The binder covered a patch of the target, a glutaredoxin from an Acidobacteriota bacterium, made up of the C-terminal helix and the loops beside it. The binder was a nanobody (VHH), numbered here sequentially along its chain. All structures and binding outcomes were computational estimates, and none was measured.

Target sequence: MSSELKQQVEDLIVNNPVHVFMKGTPEWPQCGFSKATCDALRSIDVQFTATNVLEDLDDYRATLLDVAAWPTIPQVFIGGDFVGGCDIVLEMLRNGELEEKIGALTEE

Starting nanobody sequence: QVQLVESGGGLVRTGGSLRLSCAASGSESKSYIFKWYRQAPGLQREWIATILRNGSTSYASSVEGRFTGSRENEETVYLYLNNLEPEDTAVYYCEVIVLATIKGYWGQGTQVTVSS

In silico complex, binder last:
């Protein structure tokens, strides 16, 4: 894990209201969990940014484990907070918490 | 250029009812969350209801059981005010949150006055 990558990951989390670390891209997801996570965000018309962790998988995996204490991909960050992976995001979509969490970003 | 049109306020006697409405327009995305607030003279603005995209609602304890929010369609919500009391006198505000841009927009408010 490099200190440069950790800083870049932290900057992505802070500077983007909704950010997804995923396998592949939103246009061409390369795992079913990553695809389902993107689909959940799209179903509520949320704009999000994404990082394709396959570009440096071992370093991203180690860095994200350190940052979020979460071992799997995808990882979703909202307003600088780690909210979960695919299963958690899908549950938040079903119960309305996903849109409520994102909507709360308009508050200061 | 999101615009909100609020209506339905007015003067009503204790025990009466009103229906407030809020309609949003001007966003490319119609993925909206609506919130209702009120502000009585000399008090801080108080959240009173949230209406989610799926129509689910939540309420402040001060109005639960008397006020009902509903979603007519993607762009329009109502707040039904029942069993009104003089303490409900306030300017009622609608906020729309556009999820695509994560931006909130406020209406100008509509006055509700409850006489004894």
């Amino acid at each position: 894990m490099s200190s440069e990558l950790k800083q870049q990951v932290e900057d992505l989390i802070v500077n983007n209201p909704v950010h997804v670390f995923m396998k592949g891209t939103p246009e061409w997801p390369q795992c079913g969990f990553s695809k389902a996570t993107c689909d959940a965000l799209r179903s509520i018309d949320v704009q999000f940014t994404a990082t394709n962790v396959l570009e440096d998988l071992d370093d991203y995996r180690a860095t994200l484990l350190d940052v979020a204490a979460w071992p799997t991909i995808p990882q979703v960050f909202i307003g600088g907070d780690f909210v979960g992976g695919c299963d958690i995001v899908l549950e938040m979509l079903r119960n309305g918490e996903l849109e409520e969490k994102i909507g709360a970003l308009t508050e200061e | 250029q999101v615009q909100l049109v609020e209506s339905g306020g007015g003067l009503v006697r204790t025990g009466g009812s009103l229906r407030l409405s809020c309609a949003a327009s001007g966003s490319e995305s119609k993925s909206y969350i609506f919130k209702w607030y009120r502000q009585a003279p000399g008090l801080q603005r108080e959240w009173i209801a949230t209406i989610l995209r799926n129509g689910s609602t939540s309420y402040a304890s001060s109005v639960e059981g008397r006020f009902t929010g509903s979603r007519e369609n993607e762009e329009t919500v109502y707040l039904y005010l029942n069993n009104l009391e003089p303490e409900d006198t306030a300017v009622y505000y609608c906020e729309v949150i556009v999820l695509a841009t994560i931006k909130g927009y406020w209406g100008q408010g509509t006055q509700v006055t409850v006489s004894s």

The target's helix presented acidic E99, E100 and E107, nonpolar I102 and L105, small G103 and polar T106, with G96 just before it. Alongside lay P17, V18 and the stretch from S43 to Q47. Each variant carried replacements in the nanobody and was compared with the working design, the best obtained up to that point.

## Variant 1

I to F at position 102, with G to A at position 104, gave a poorer predicted binder. In CDR3, the binder's I102 had rested against target P17, I102 and L105. The phenylalanine kept these partners and also reached V18 and V46, while A104 packed against target T106, which the glycine had only grazed. The added contacts did not explain the decline, and neither replacement was carried forward.

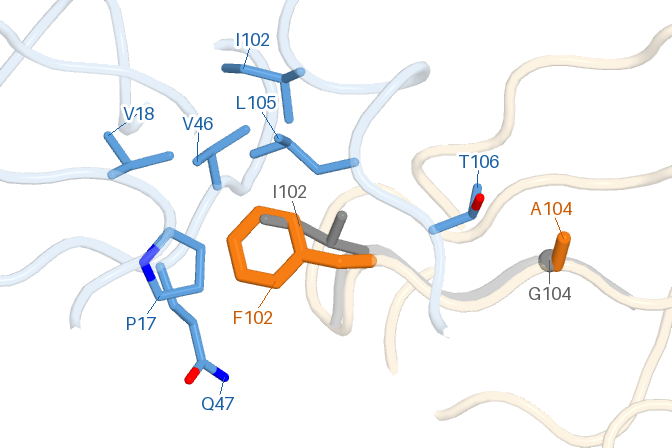
I to F at position 102 and G to A at position 104 near target P17, V18, V46, I102, L105 and T106, with old side chains in gray, new ones in orange and target residues in blue. Only one of the repeated predictions is pictured each time, with dashes for its possible hydrogen bonds; the text goes by what most predictions agree on, which may be fewer bonds.

## Variant 2

Y to L at position 32 was predicted to improve binding. Neither side chain at this CDR1 position made lasting contact with the target. However, the binder's A100 in CDR3 now packed against target D45 and formed a hydrogen bond with it, backbone to backbone. The smaller leucine may therefore have acted indirectly, by letting CDR3 settle against the target. This became the working design.

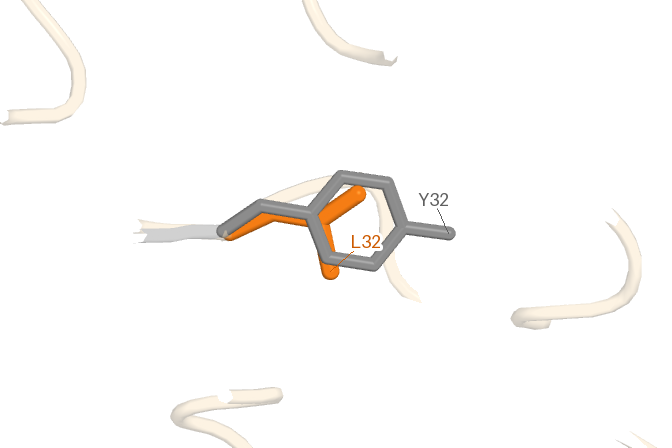
Y to L at position 32, with no target residue near enough to be drawn.

## Variant 3

G to I at position 104 was computed to be highly unfavorable. The glycine had only brushed target T106, and with isoleucine the complex could not be modelled reliably. A bulky, branched residue may have been hard to accommodate in CDR3 as it then stood. The working design was unchanged.

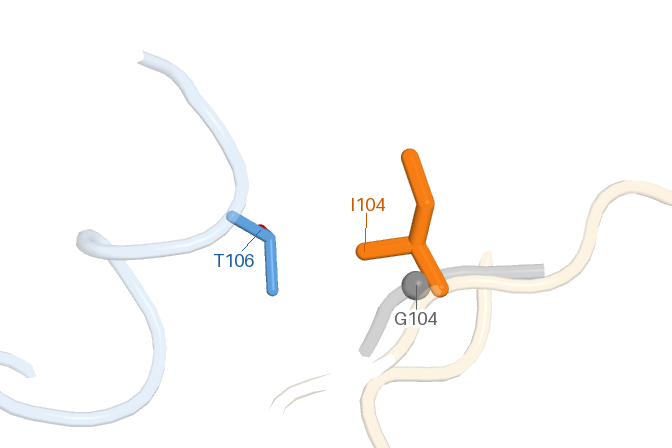
G to I at position 104 beside target T106.

## Variant 4

With R to Y at position 53, predicted binding was much weaker. The CDR2 arginine had lain against target I44 and E99, with a hydrogen bond from its backbone to E99. The variant had no dependable placement on the target and was dropped. A rigid, neutral ring probably suited this acidic site less well than a long, positively charged chain.

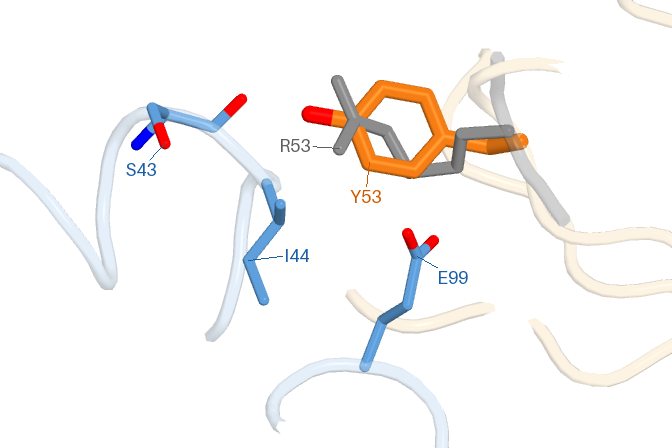
R to Y at position 53, overlaid on the earlier pose, with target S43, I44 and E99.

## Variant 5

L to T at position 99 and I to D at position 102 together made a far poorer predicted binder. The binder's L99 had packed against target E99 and I102, and its I102 against the nonpolar cluster of P17, I102 and L105. No credible complex emerged, and the pair was discarded. Threonine offered less nonpolar surface and aspartate brought charge to a hydrophobic patch, so either could have been responsible.

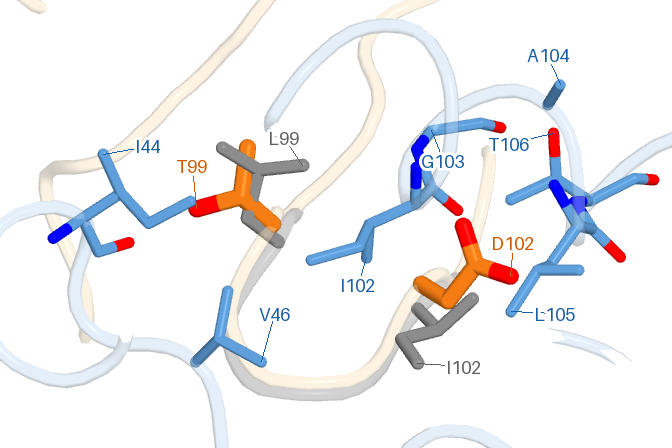
L to T at position 99 and I to D at position 102, overlaid on the earlier pose, with target I44, V46, I102 and L105.

## Variant 6

K to Y at position 35, combined with I to Q at position 97, was predicted to impair binding severely. The binder's K35 had formed a salt bridge with target E107, and I97 had covered target G103 and T106. The variant's docking was uncertain, plausibly because it removed a charge pair and made a nonpolar contact polar at the same time. Neither replacement was kept.

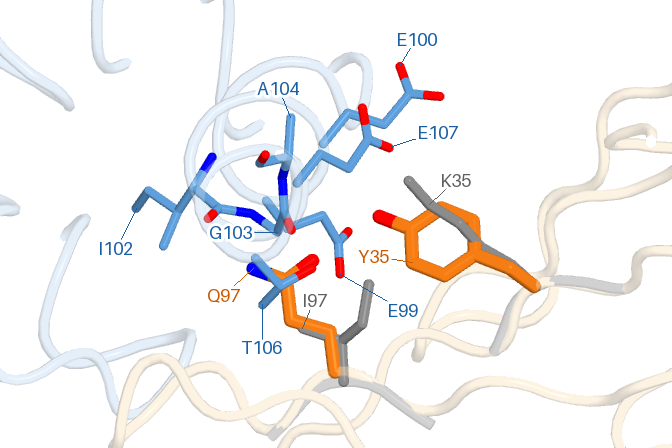
K to Y at position 35 and I to Q at position 97, overlaid on the earlier pose, with target G103, T106 and E107.

## Variant 7

S to Q at position 29 and R to F at position 53 left predicted binding far weaker. The binder's S29 had hydrogen-bonded to target D45, while R53 lay between target I44 and E99. The variant could not be placed with confidence and was set aside. The result resembled that of the other aromatic residue at position 53, although the longer glutamine may also have contributed.

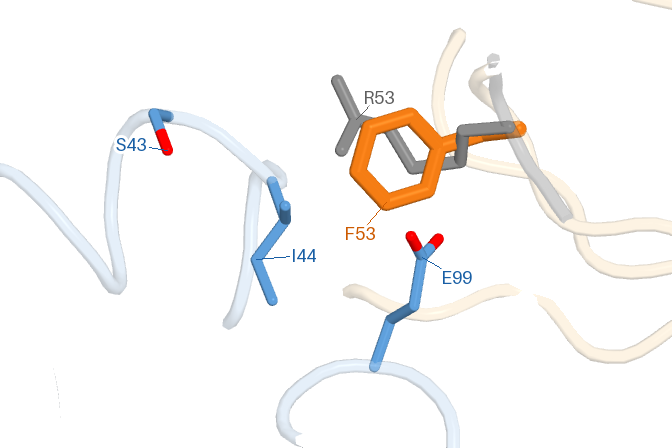
R to F at position 53, overlaid on the earlier pose, with target S43, I44 and E99.

## Variant 8

T to A at position 50 was computed to be very unfavorable. Neither residue at this CDR2 position touched the target consistently, so the contacts offered no explanation. Threonine, which generally favors strand conformations, may have supported the local structure, and it was retained.

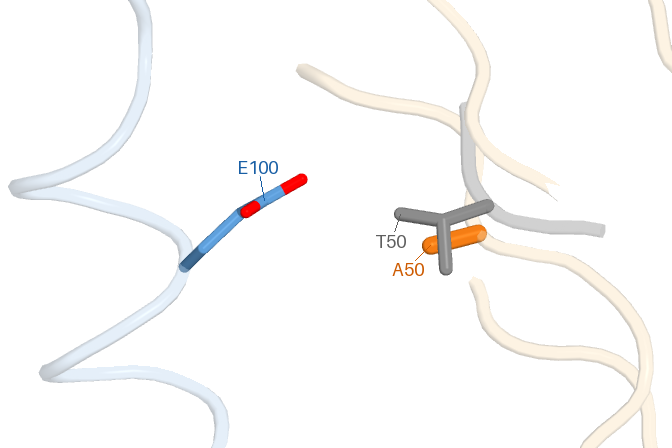
T to A at position 50 near target E100.

## Variant 9

I to D at position 33 yielded a much poorer predicted binder. The CDR1 isoleucine had packed against target E99, and no reliable binding arrangement was found with aspartate. The replacement shrank the nonpolar surface and put a negative charge next to a glutamate, which probably caused repulsion. The isoleucine stayed.

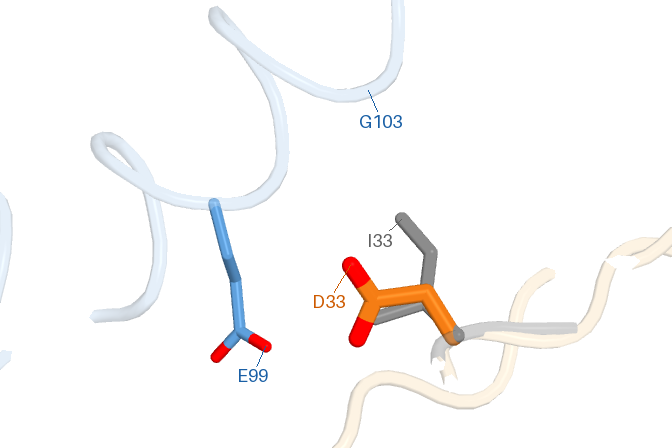
I to D at position 33, overlaid on the earlier pose, with target E99 and G103.

## Variant 10

R to K at position 53, with A to Y at position 100, was predicted to impair binding greatly. The binder's R53 had contacted target I44 and E99, and A100 had sat close enough to target D45 for their backbones to hydrogen-bond. The modelled complex was unreliable, and both replacements were dropped. Lysine kept the charge but lacked arginine's broad guanidinium group, while tyrosine may have crowded the loop. Their effects could not be separated.

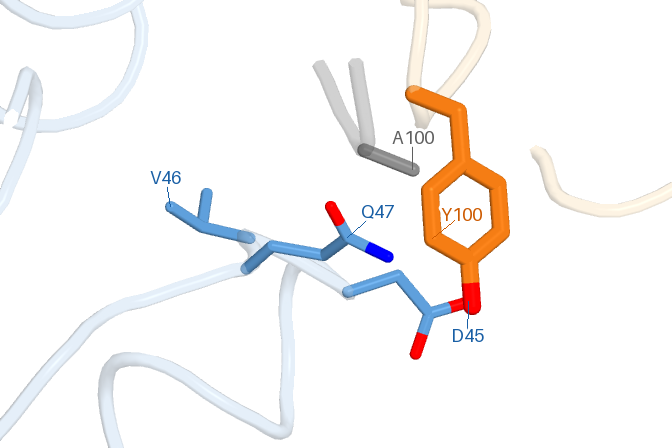
A to Y at position 100 beside target D45, V46 and Q47.

## Variant 11

Predicted binding was much weaker after T to H at position 50 and A to P at position 100. The binder's T50 had no regular target partner, whereas A100 shared a backbone hydrogen bond with target D45. No well-defined complex resulted, and the working design stood. Proline restricts the backbone and lacks an amide hydrogen, which could have disturbed that pairing, but position 50 had already proved sensitive on its own.

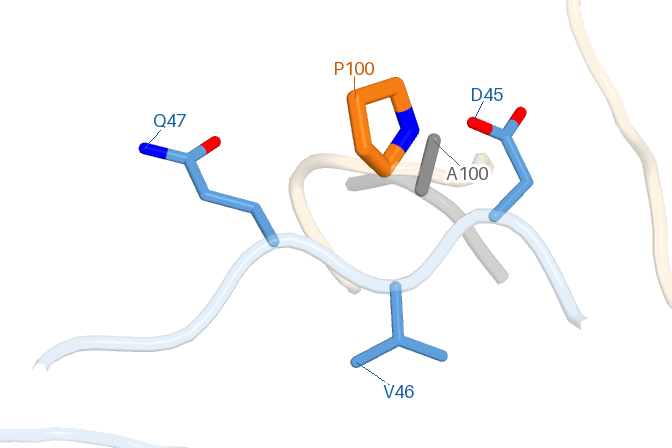
A to P at position 100 beside target D45, V46 and Q47.

## Variant 12

K to R at position 35 and K to N at position 103 were computed to be strongly unfavorable together. The binder's K35 had paired with target E107, while K103 had scarcely reached target T106. The variant's position on the target was uncertain, and it was discarded. Arginine may have fitted the salt bridge poorly despite its charge, or losing the charge at position 103 may have mattered near this acidic helix.

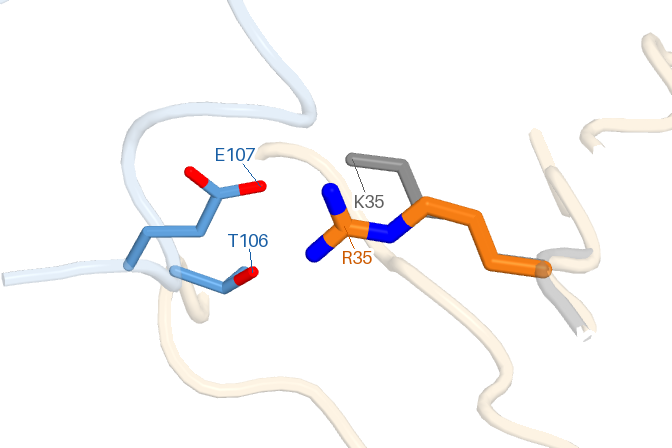
K to R at position 35, overlaid on the earlier pose, with target T106 and E107.

## Variant 13

E to P at position 95, with G to I at position 104, gave a better predicted binder. The binder's E95 had hydrogen-bonded to target T106. Proline made no persistent target contact, but I104 now packed against T106. The backbone hydrogen bond between binder A100 and target D45 was also lost.

Because the same isoleucine alone had been highly unfavorable in the predictions, its effect depended on position 95. Proline may have made room for it or reshaped the base of CDR3, and it also removed a negative charge facing an acidic helix. Proline was not tested alone. Both replacements entered the working design.

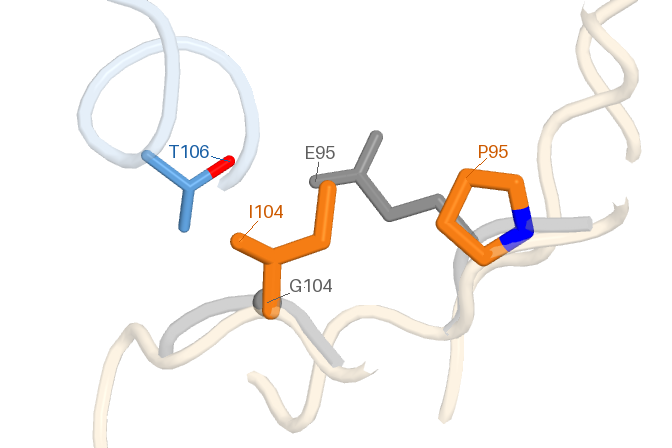
E to P at position 95 and G to I at position 104 beside target T106.

## Variant 14

A to L at position 100 and I to L at position 102 were predicted to impair binding substantially. The binder's L100 kept the contact with target D45 and added Q47. Its L102 still met target P17 and I102 but no longer reached L105. Side-chain shape may thus have mattered at the hydrophobic patch, although the extra bulk at position 100 could also have been at fault. Neither was retained.

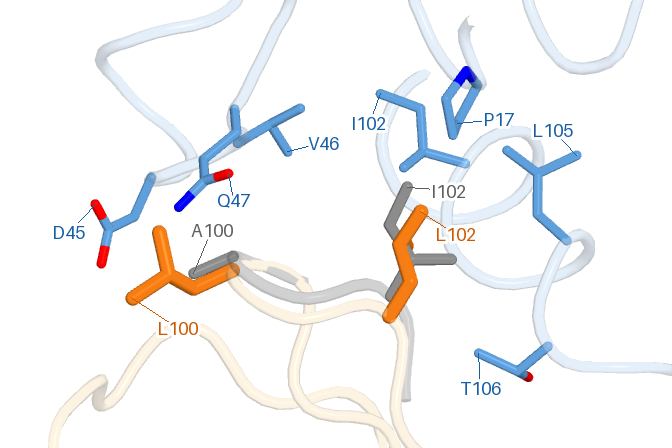
A to L at position 100 and I to L at position 102, with target P17, D45, Q47, I102 and L105.

## Variant 15

I to Y at position 33, paired with L to G at position 52, produced a far poorer predicted binder. The binder's I33 had rested on target E99, and L52 on target G96, E99 and E100. The variant lacked a trustworthy bound structure and was dropped. Glycine removed the side chain covering the start of the helix, and tyrosine may have fitted poorly beside it.

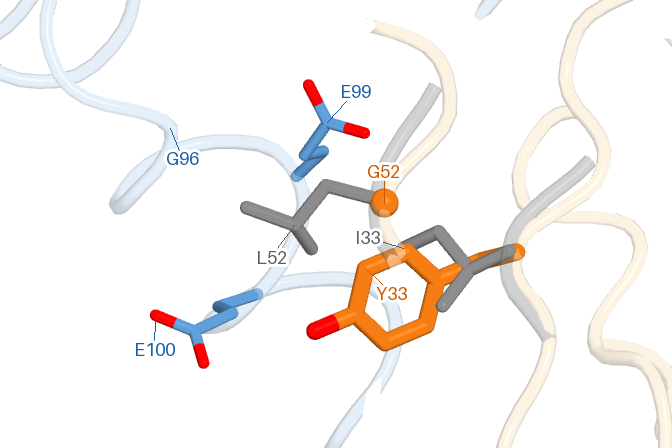
I to Y at position 33 and L to G at position 52, overlaid on the earlier pose, with target G96, E99 and E100.

## Variant 16

I to Y at position 97 made predicted binding much weaker. The isoleucine had packed against target T106 and G103, where the absence of a side chain allowed a close approach to the helix. With tyrosine, no convincing complex was obtained, suggesting that the site needed a compact aliphatic residue. The working design kept I97.

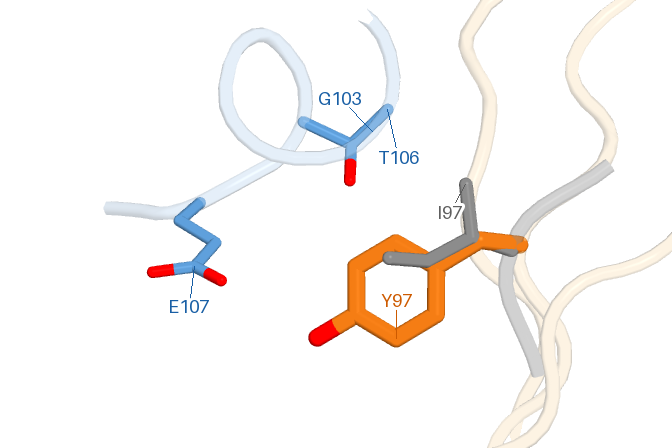
I to Y at position 97 near target G103, T106 and E107.

## Variant 17

L to F at position 52 and L to Y at position 99 were jointly computed to be very unfavorable. The binder's L52 had covered target G96, E99 and E100, and its L99 had contacted target I102. The variant could not be docked dependably, perhaps because one or both rings were too large for these sites. Both leucines remained.

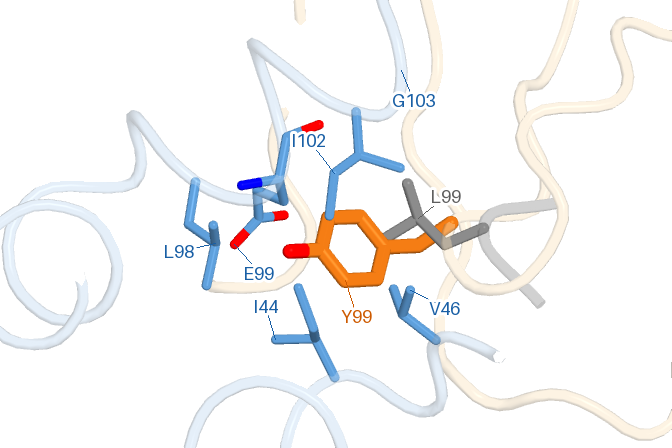
L to Y at position 99, overlaid on the earlier pose, with target I44, V46, E99 and I102.

## Variant 18

With N to S at position 54 and K to R at position 103, predicted binding was stronger. Neither residue at binder position 54 had a stable target contact, and R103, like the lysine, only skimmed target T106. These contacts did not account for the gain, and neither replacement could be credited alone. Both joined the working design.

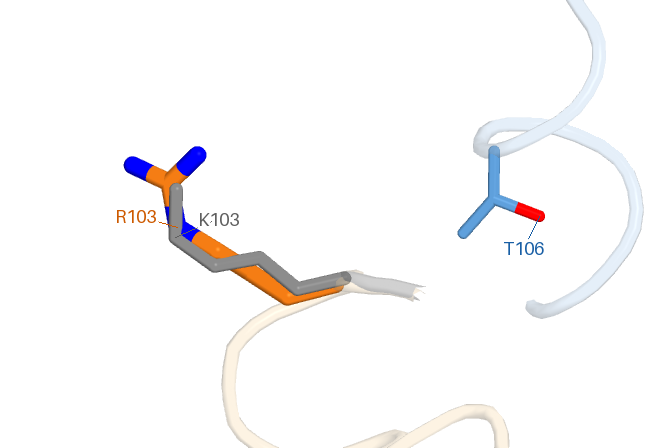
K to R at position 103 near target T106.

## Variant 19

S to G at position 29, with I to Y at position 33, resulted in a much poorer predicted binder. Glycine lost the serine's hydrogen bond to target D45, and tyrosine hardly met target E99, against which isoleucine had packed.

Neighboring binder residues also changed partners. S31 lost its hydrogen bond to the backbone of target I44, instead packing against D45 and bonding to it through its own backbone. R53 lost its packing and backbone hydrogen bond with target E99 and bonded to the backbone of S43. The new contacts apparently did not compensate for the loosened hold on E99, and the variant was not adopted.

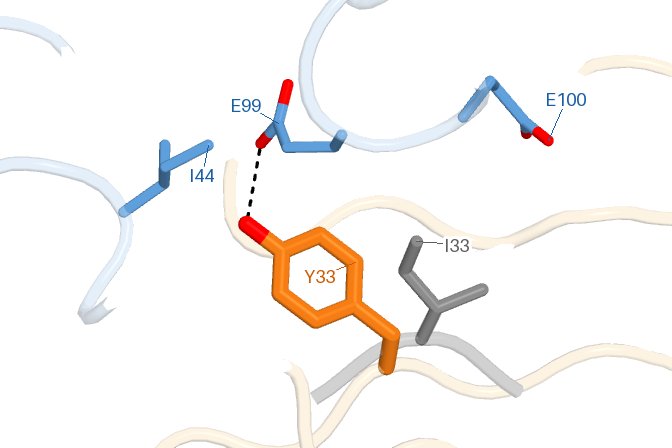
I to Y at position 33 near target I44, E99 and E100.

## The resulting design

The best design overall was variant 18, a far better predicted binder than the starting nanobody, with a confidently modelled interface. It carried Y to L at position 32, N to S at position 54, E to P at position 95, K to R at position 103 and G to I at position 104.

Final nanobody sequence: QVQLVESGGGLVRTGGSLRLSCAASGSESKSLIFKWYRQAPGLQREWIATILRSGSTSYASSVEGRFTGSRENEETVYLYLNNLEPEDTAVYYCPVIVLATIRIYWGQGTQVTVSS

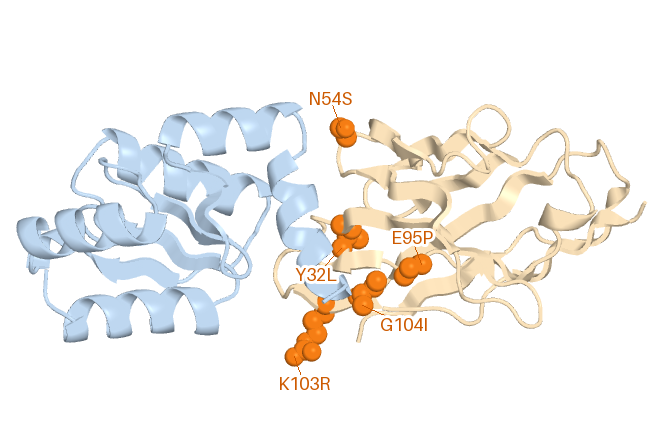
The whole final complex, with the target in pale blue, the binder in pale orange and side chains that differ from the start as orange spheres.

## What the predictions favored

The predictions favored compact aliphatic side chains along the target's C-terminal helix. Binder I33 and L52 covered target E99, L99 met target E99 and I102, and I97 lay over G103 and T106. Binder I102 filled the patch formed by target P17, I102 and L105. I104 added packing against T106, but was favored only alongside P95.

Positive residues suited the target's glutamates, with binder K35 forming a salt bridge to E107 and R53 forming one to E99 in the final model. Small residues suited the adjoining edge, where binder S29 hydrogen-bonded to target D45, S31 bonded to the backbone of I44, and A100 packed against D45. Away from steady contact, the predictions favored leucine at binder position 32 and threonine at position 50.

The clearest replacements to avoid, each tested alone, were aspartate at position 33, alanine at position 50 and tyrosine at position 53 or 97. Paired replacements also argued, less directly, against aromatic or polar residues at the aliphatic sites, and against assuming that lysine and arginine, or leucine and isoleucine, were interchangeable.